A tyrosine on a loop of the target lay where all three CDRs of the starting nanobody converged. The target was the halobacterial output domain-containing protein from Halostagnicola, possibly just one domain of it. All structures and binding outcomes here came from computation rather than experiment.

Target sequence: MVSPDDSAGSPSSHVVTVDGRQPSEAIISAIATLSGTDAASLPPLYDVIDPEALDSLYEHVRERNGGDSSAYQIVFPYEGYEVCVEFDGRIRLETS

Starting nanobody, numbered sequentially rather than by an antibody scheme: EVQLVESGGGLVQAGGSLRLSCVASGIIISENLLAWYRQPPGNERDWVATIFEEKALYADSVKGRFTVSRDNAKNTLYLQMNSLEPEDTATYYCWDTPNRIWGQGTLVTVSS

A model of the two together, with the target as the first chain:
């Protein structure tokens, strides 16, 4: 678990859990909170990645690995963050 | 040990097609989540596509033009690139997600 701080020489990073949501929902919610804005004000996630395809692949991988997929991840840029979807239920957001 | 070797890059005219290959050793491609990334000249690496079993996920900028696939008998990952644009110019890398291993890259140059 990594918390944000003002450390020199380290990227800011934030970790959230999917926690019963779809990963697309969790990503949008986390970035809206970090940005201090409504989710509706963010550029659409589909401009960078198909949210339904992301959610479908996420579920498929977890079903095949019995929910323990800690070695797997997808990394893509969105709204100034490097978004890392970890298939163990975590989403890591690092400032790019 | 795990190694990934990309090939198939080259110079191609806009509107053309190219197929990249990534030959893997030390892993079984059919059992892993694999990805393609690209690094345009002077820019950061960008995600292109990910595949696990029969499911694939694409960056919006390549959706409908690029197709990721595998040949399990050859332990090889492919990226079929159609309708190429100058903005697709980059060094393309395959990525083995569980082991976090990159290949050496193969350069694709799309001329207008």
């Amino acid at each position: 678990m990594v918390s944000p701080d003002d450390s020199a020489g380290s990227p800011s990073s934030h970790v959230v859990t999917v926690d019963g949501r779809q990963p697309s929902e969790a990503i949008i919610s986390a970035i809206a909170t970090l940005s201090g804005t409504d989710a509706a004000s963010l550029p659409p996630l589909y401009d960078v990645i198909d949210p339904e395809a992301l959610d479908s692949l996420y579920e498929h991988v977890r079903e095949r690995n019995g929910g323990d997929s800690s070695a797997y991840q997808i990394v893509f840029p969105y709204e100034g963050y490097e978004v890392c979807v970890e298939f163990d239920g975590r989403i890591r957001l690092e400032t790019s | 040990e795990v190694q990934l070797v990309e090939s198939g890059g080259g110079l191609v005219q806009a509107g053309g097609s190219l197929r990249l290959s990534c030959v893997a050793s030390g892993i079984i491609i059919s059992e892993n989540l694999l990805a393609w990334y690209r690094q345009p000249p002077g820019n950061e690496r960008d995600w292109v596509a990910t595949i696990f079993e029969e499911k694939a996920l694409y960056a919006d900028s390549v959706k409908g033009r690029f197709t990721v696939s595998r040949d399990n008998a050859k332990n090889t990952l492919y990226l079929q690139m159609n309708s190429l644009e100058p903005e697709d110019t980059a060094t393309y890398y395959c990525w083995d997600t569980p082991n976090r291993i990159w290949g050496q890259g193969t350069l694709v140059t799309v001329s207008s």

That tyrosine, Tyr72, met the binder's Glu31, Leu33, Phe52, Thr97 and Pro98. Nearby, CDR2 lay along the target helix bearing Ser56, Leu57, His60 and Arg64, while the binder's framework reached the target's Val48, Ile49 and Phe76. Each design was built on and compared with the best so far, called the template. Replacements always refer to the binder.

Leu33Gln+Arg100His was predicted to impair binding severely, and no reliable pose emerged. In CDR1, Leu33 had rested against the target's Tyr72 and Phe87, whereas Arg100 in CDR3 had only grazed Ala71 and Gln73. A polar amide may suit that aromatic patch poorly, though the two effects could not be separated.

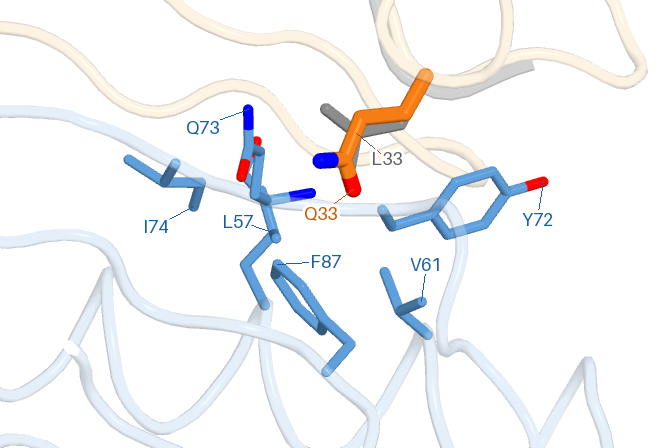
Leu33Gln overlaid on the template's pose near Tyr72 and Phe87, with the old side chain gray, the new one orange and target residues blue. In every panel, a dashed line is a polar contact in that particular model; the description keeps to bonds found in a majority of the models.

With Phe52Ala, predicted affinity fell sharply. This CDR2 ring had lain against the target's His60, Val61, Arg64 and Tyr72, bridging helix and loop. A methyl group could hardly span that space, which may be why the design found no convincing placement.

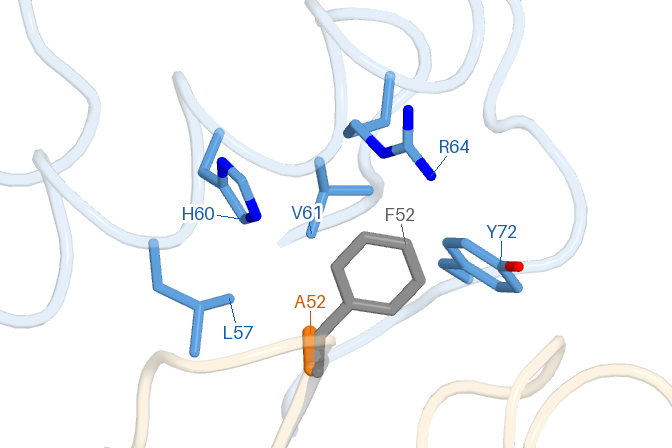
Phe52Ala overlaid on the template's pose beside the target's His60, Val61, Arg64 and Tyr72.

Tyr58His+Pro98Thr was expected to be a much weaker binder and could not be docked with confidence. Tyr58 in CDR2 had merely brushed the target's Ile49 and Asp50, while Pro98 in CDR3 had leaned on Tyr72. Losing proline's rigidity may have loosened the loop, but histidine could also have contributed.

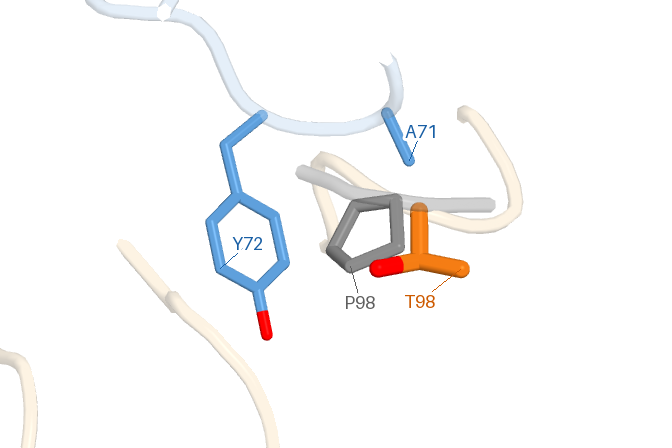
Pro98Thr overlaid on the template's pose near the target's Ala71 and Tyr72.

Glu53Trp lowered predicted affinity steeply and left the pose uncertain. The CDR2 glutamate had hydrogen-bonded to the target's His60 and formed a salt bridge with Arg64, also lying against its side chain. Tryptophan offered more surface but no negative charge, apparently a poor trade here.

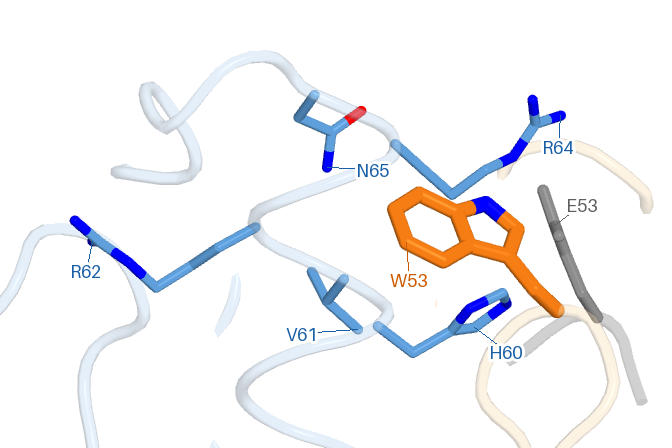
Glu53Trp overlaid on the template's pose by the target's His60 and Arg64.

Pro98Tyr was predicted to impair binding greatly, with no dependable complex. Because it came alone, it showed that the residue against the target's Tyr72 mattered. An aromatic partner might seem attractive, but proline's compact ring and constrained backbone probably fitted better.

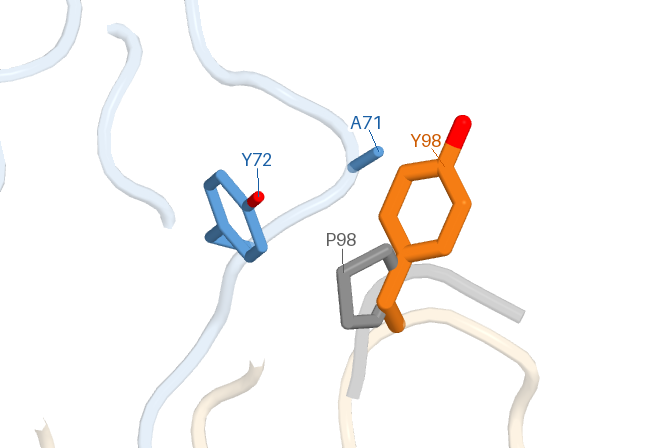
Pro98Tyr near the target's Ala71 and Tyr72.

For Phe52Val, predicted affinity dropped far below the template's, and the pose was unresolved. Valine kept the position hydrophobic, yet was presumably too short to reach both the target's helix and Tyr72 as the ring had.

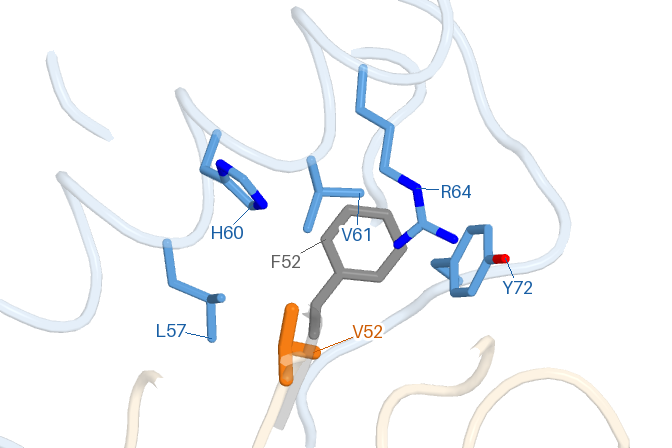
Phe52Val among the target's His60, Val61, Arg64 and Tyr72.

Glu53Ser+Glu54Ile was expected to bind much more weakly and gave no trustworthy pose. Its CDR2 neighbor Glu54 had only skimmed the target's His60, but Glu53 had supplied the salt bridge to Arg64. Serine, like tryptophan, removed that charge, a plausible though unisolated cause.

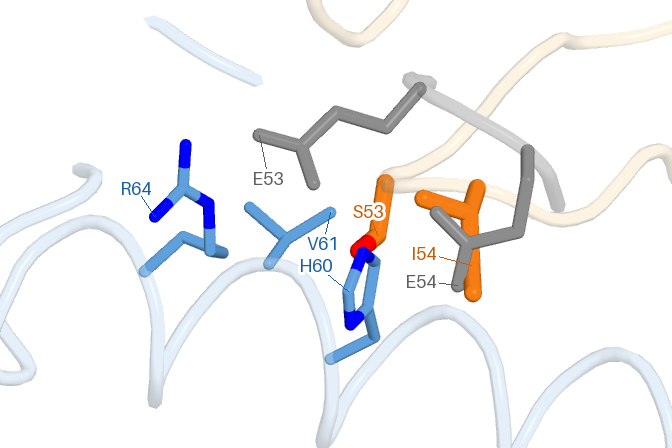
Glu53Ser+Glu54Ile overlaid on the template's pose near the target's His60 and Arg64.

Leu33Met+Tyr58Trp was predicted to improve binding greatly and became the template. Met33 kept leucine's contacts with the target's Tyr72 and Phe87 and added Gln73 and Ile74, while the binder's Thr50 lost its hold on Ile74. Trp58 only grazed the target's Val48 and Ile49. Methionine's longer, flexible chain may have filled the hydrophobic patch better, but neither replacement could be credited alone.

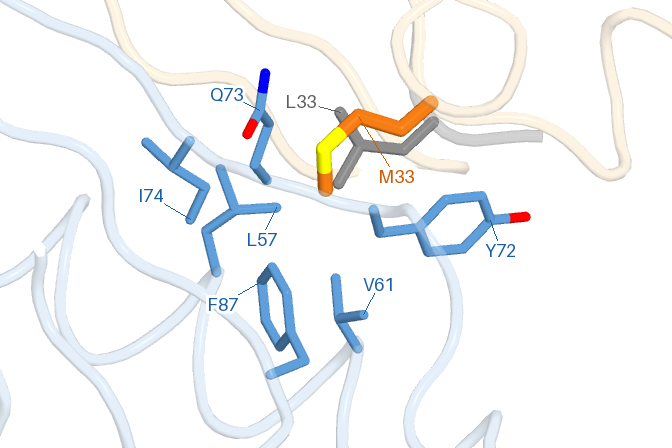
Leu33Met among the target's Tyr72, Gln73, Ile74 and Phe87.

Arg100Tyr made predicted affinity fall. In the new template, Arg100 hydrogen-bonded to the target's Gln73. Tyrosine also made such a bond and packed against that residue, and the binder's Pro98 gained contact with Ala71. These contacts did not explain the decline.

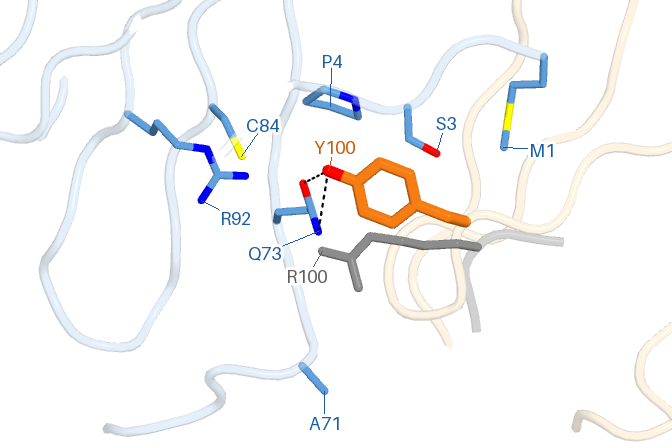
Arg100Tyr near the target's Ala71, Gln73 and Arg92.

Leu57Met was expected to be a far weaker binder. This CDR2 leucine had nestled against the target's Ile49, Ala53 and Leu54. Methionine retained those and also reached the target's own Leu57 and Ile74. Wider contact thus brought no predicted benefit, perhaps because the spot suited leucine's shorter, branched shape.

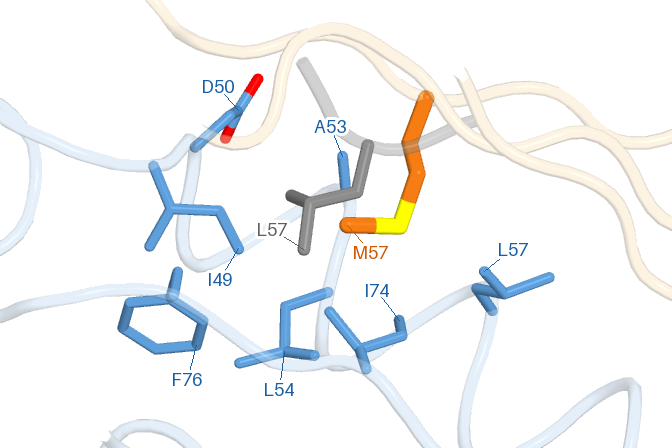
Leu57Met among the target's Ile49, Ala53, Leu54, Leu57 and Ile74.

Asn32Tyr+Thr50Asp was predicted to impair binding heavily, leaving no credible pose. Both original contacts had been light, from Asn32 in CDR1 to the target's Tyr72 and from Thr50 in CDR2 to its Leu57, Gln73 and Val75. Burying a carboxylate in such largely nonpolar surroundings could be costly, as could crowding by the new tyrosine.

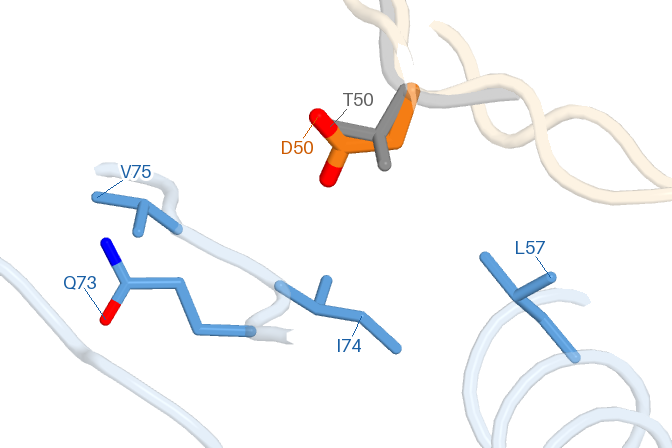
Thr50Asp overlaid on the template's pose near the target's Leu57, Gln73, Ile74 and Val75.

With Asn32Gly+Lys55Arg, predicted affinity fell. In CDR2, Arg55 reproduced lysine's hydrogen bond to the target's Ser56 and its packing against Leu57 and His60. Gly32 gave up the faint contact with Tyr72, and the binder's Met33 lost Ile74. Glycine may have made CDR1 more mobile, although arginine could not be cleared.

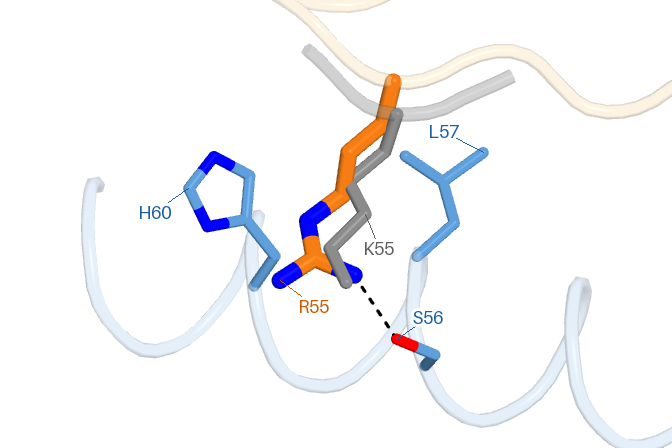
Lys55Arg beside the target's Ser56, Leu57 and His60.

Phe52Gly+Leu57Trp was expected to be a drastically weaker binder and had no well-defined pose. Glycine removed the ring between the target's helix and Tyr72, while tryptophan brought great bulk to leucine's place by Ile49, Ala53 and Leu54. Either a cavity or a clash might have sufficed.

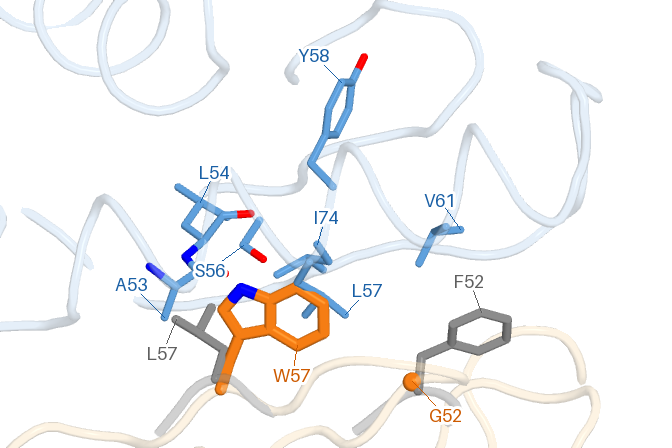
Leu57Trp+Phe52Gly overlaid on the template's pose near the target's Ala53, Leu54, Leu57 and Val61.

Phe52Ser sent predicted affinity down sharply, with no reliable placement. Small and polar, serine probably could not cover the surface that phenylalanine had shielded on the target's His60, Val61, Arg64 and Tyr72.

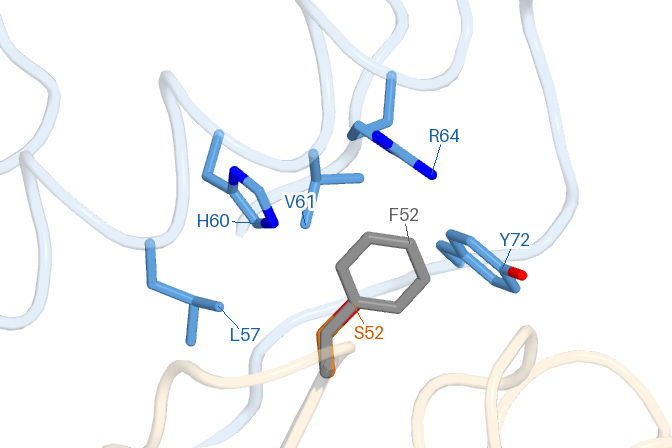
Phe52Ser overlaid on the template's pose beside the target's His60, Val61, Arg64 and Tyr72.

Phe52Asn+Thr97Val was predicted to impair binding severely, and the complex was again uncertain. In this template, Thr97 of CDR3 only brushed the target's Ala71, Tyr72 and Gln73. Given the earlier results at position 52, loss of the ring was the likelier cause, and the pair revealed little about valine.

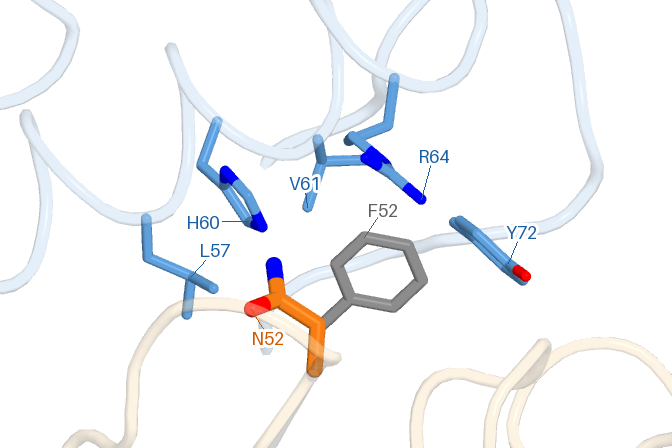
Phe52Asn overlaid on the template's pose by the target's His60, Val61, Arg64 and Tyr72.

Ala56Leu brought a large fall in predicted affinity. The CDR2 alanine had lightly touched the target's Ala53, whereas leucine made no lasting contact. Elsewhere, the binder's Met33 reached the target's Leu57, and Glu31 lost its backbone hydrogen bond to Tyr72. The extra bulk may have acted indirectly, by shifting the loops.

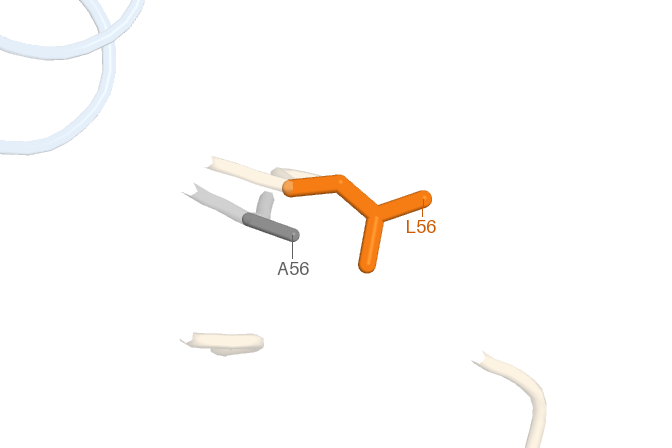
Ala56Leu, with no target residue near enough to be drawn.

Lys55Asn+Ala59Tyr was expected to be a much weaker binder and settled into no clear pose. Asparagine probably lacked the reach with which lysine had lain along the target's Leu57 and His60 and bonded to Ser56. Tyrosine might also have crowded the target's Val48, which Ala59 in CDR2 had just grazed.

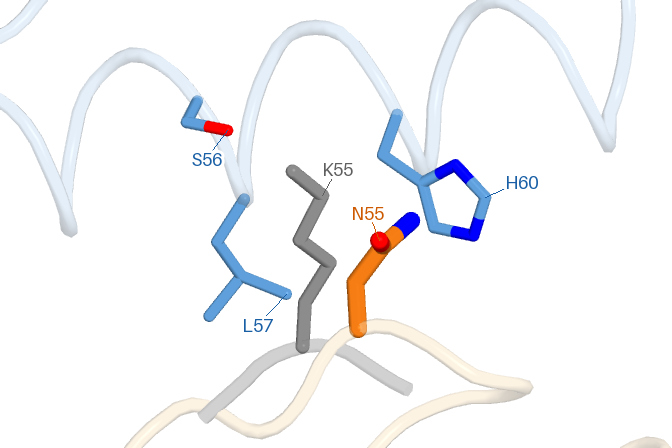
Lys55Asn overlaid on the template's pose near the target's Ser56, Leu57 and His60.

Met33Leu+Pro98Arg was predicted to impair binding. Arg98 stayed against the target's Tyr72 and gained a salt bridge to Asp68, but Leu33 kept only Tyr72, giving up Gln73, Ile74 and Phe87. The binder's Phe52 also lost Tyr72, while Thr50 gained the target's Leu57. The new charge pair apparently did not offset poorer packing or the loss of proline.

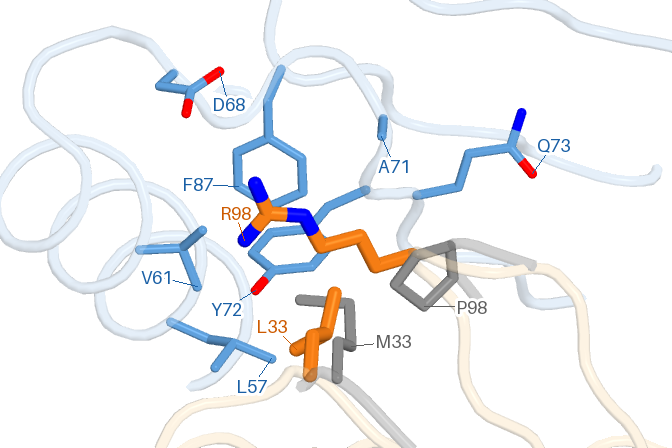
Met33Leu+Pro98Arg near the target's Asp68, Tyr72, Gln73 and Phe87.

With Thr97Val, predicted affinity rose greatly, and the replacement was kept. Valine packed against the target's Tyr72 and Gln73, which threonine had only brushed, and the binder's Pro98 gained Ala71. The gain came even though Met33 lost the target's Ile74 and the binder's Lys63 lost a salt bridge to Asp50. Exchanging a hydroxyl for a methyl preserved the shape and probably made burial easier. This also supported blaming Phe52Asn for the earlier paired result.

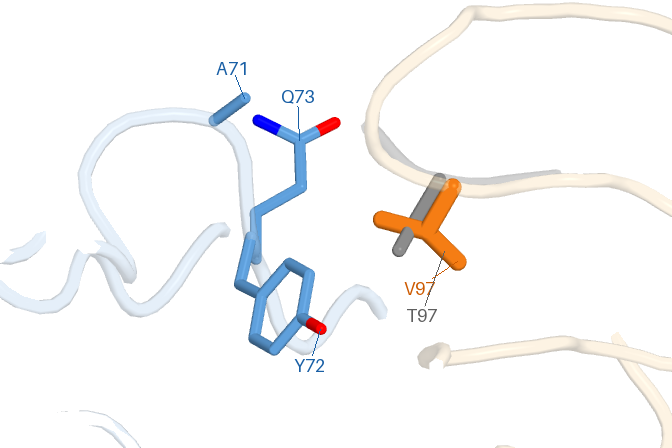
Thr97Val beside the target's Ala71, Tyr72 and Gln73.

The best design overall was Leu33Met+Tyr58Trp+Thr97Val, which had a confidently modelled interface and was expected to be a far stronger binder than the starting nanobody.

Final sequence: EVQLVESGGGLVQAGGSLRLSCVASGIIISENMLAWYRQPPGNERDWVATIFEEKALWADSVKGRFTVSRDNAKNTLYLQMNSLEPEDTATYYCWDVPNRIWGQGTLVTVSS

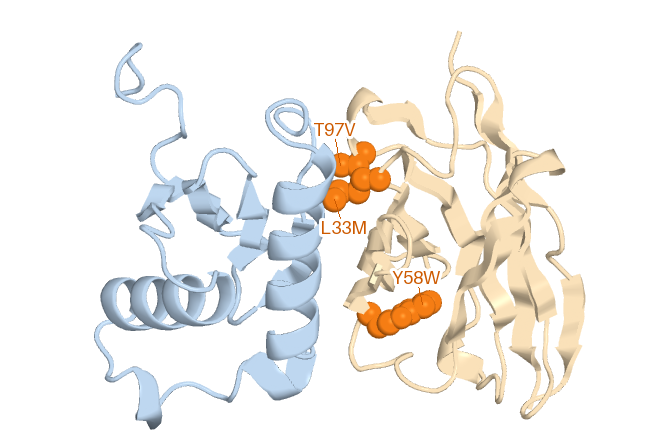
The final complex, with the target pale blue, the binder pale orange and side chains differing from the start as orange spheres.

The predictions favored a binder that surrounded the target's Tyr72 with close-fitting nonpolar side chains. These were phenylalanine at 52, bridging to the helix, valine at 97, proline at 98 and methionine at 33, although methionine's gain was shared with Trp58. Along the helix, they favored an acidic Glu53 facing the target's His60 and Arg64, a long Lys55 reaching Ser56, and leucine at 57 against Ile49, Ala53 and Leu54. Arginine was preferred to tyrosine at 100. The binder's Glu31, Trp47 and Asp60 also held the final interface but were never varied.

The predictions disfavored shrinking Phe52, removing the charge at 53, and enlarging the binder's residues at 56, 57 or 98. Polar or charged replacements at 33 and 50 were suspect too, though seen only in pairs. Extra contacts alone did not ensure higher predicted affinity, and the clearest gain came from making a side chain beside Tyr72 more hydrophobic without changing its shape.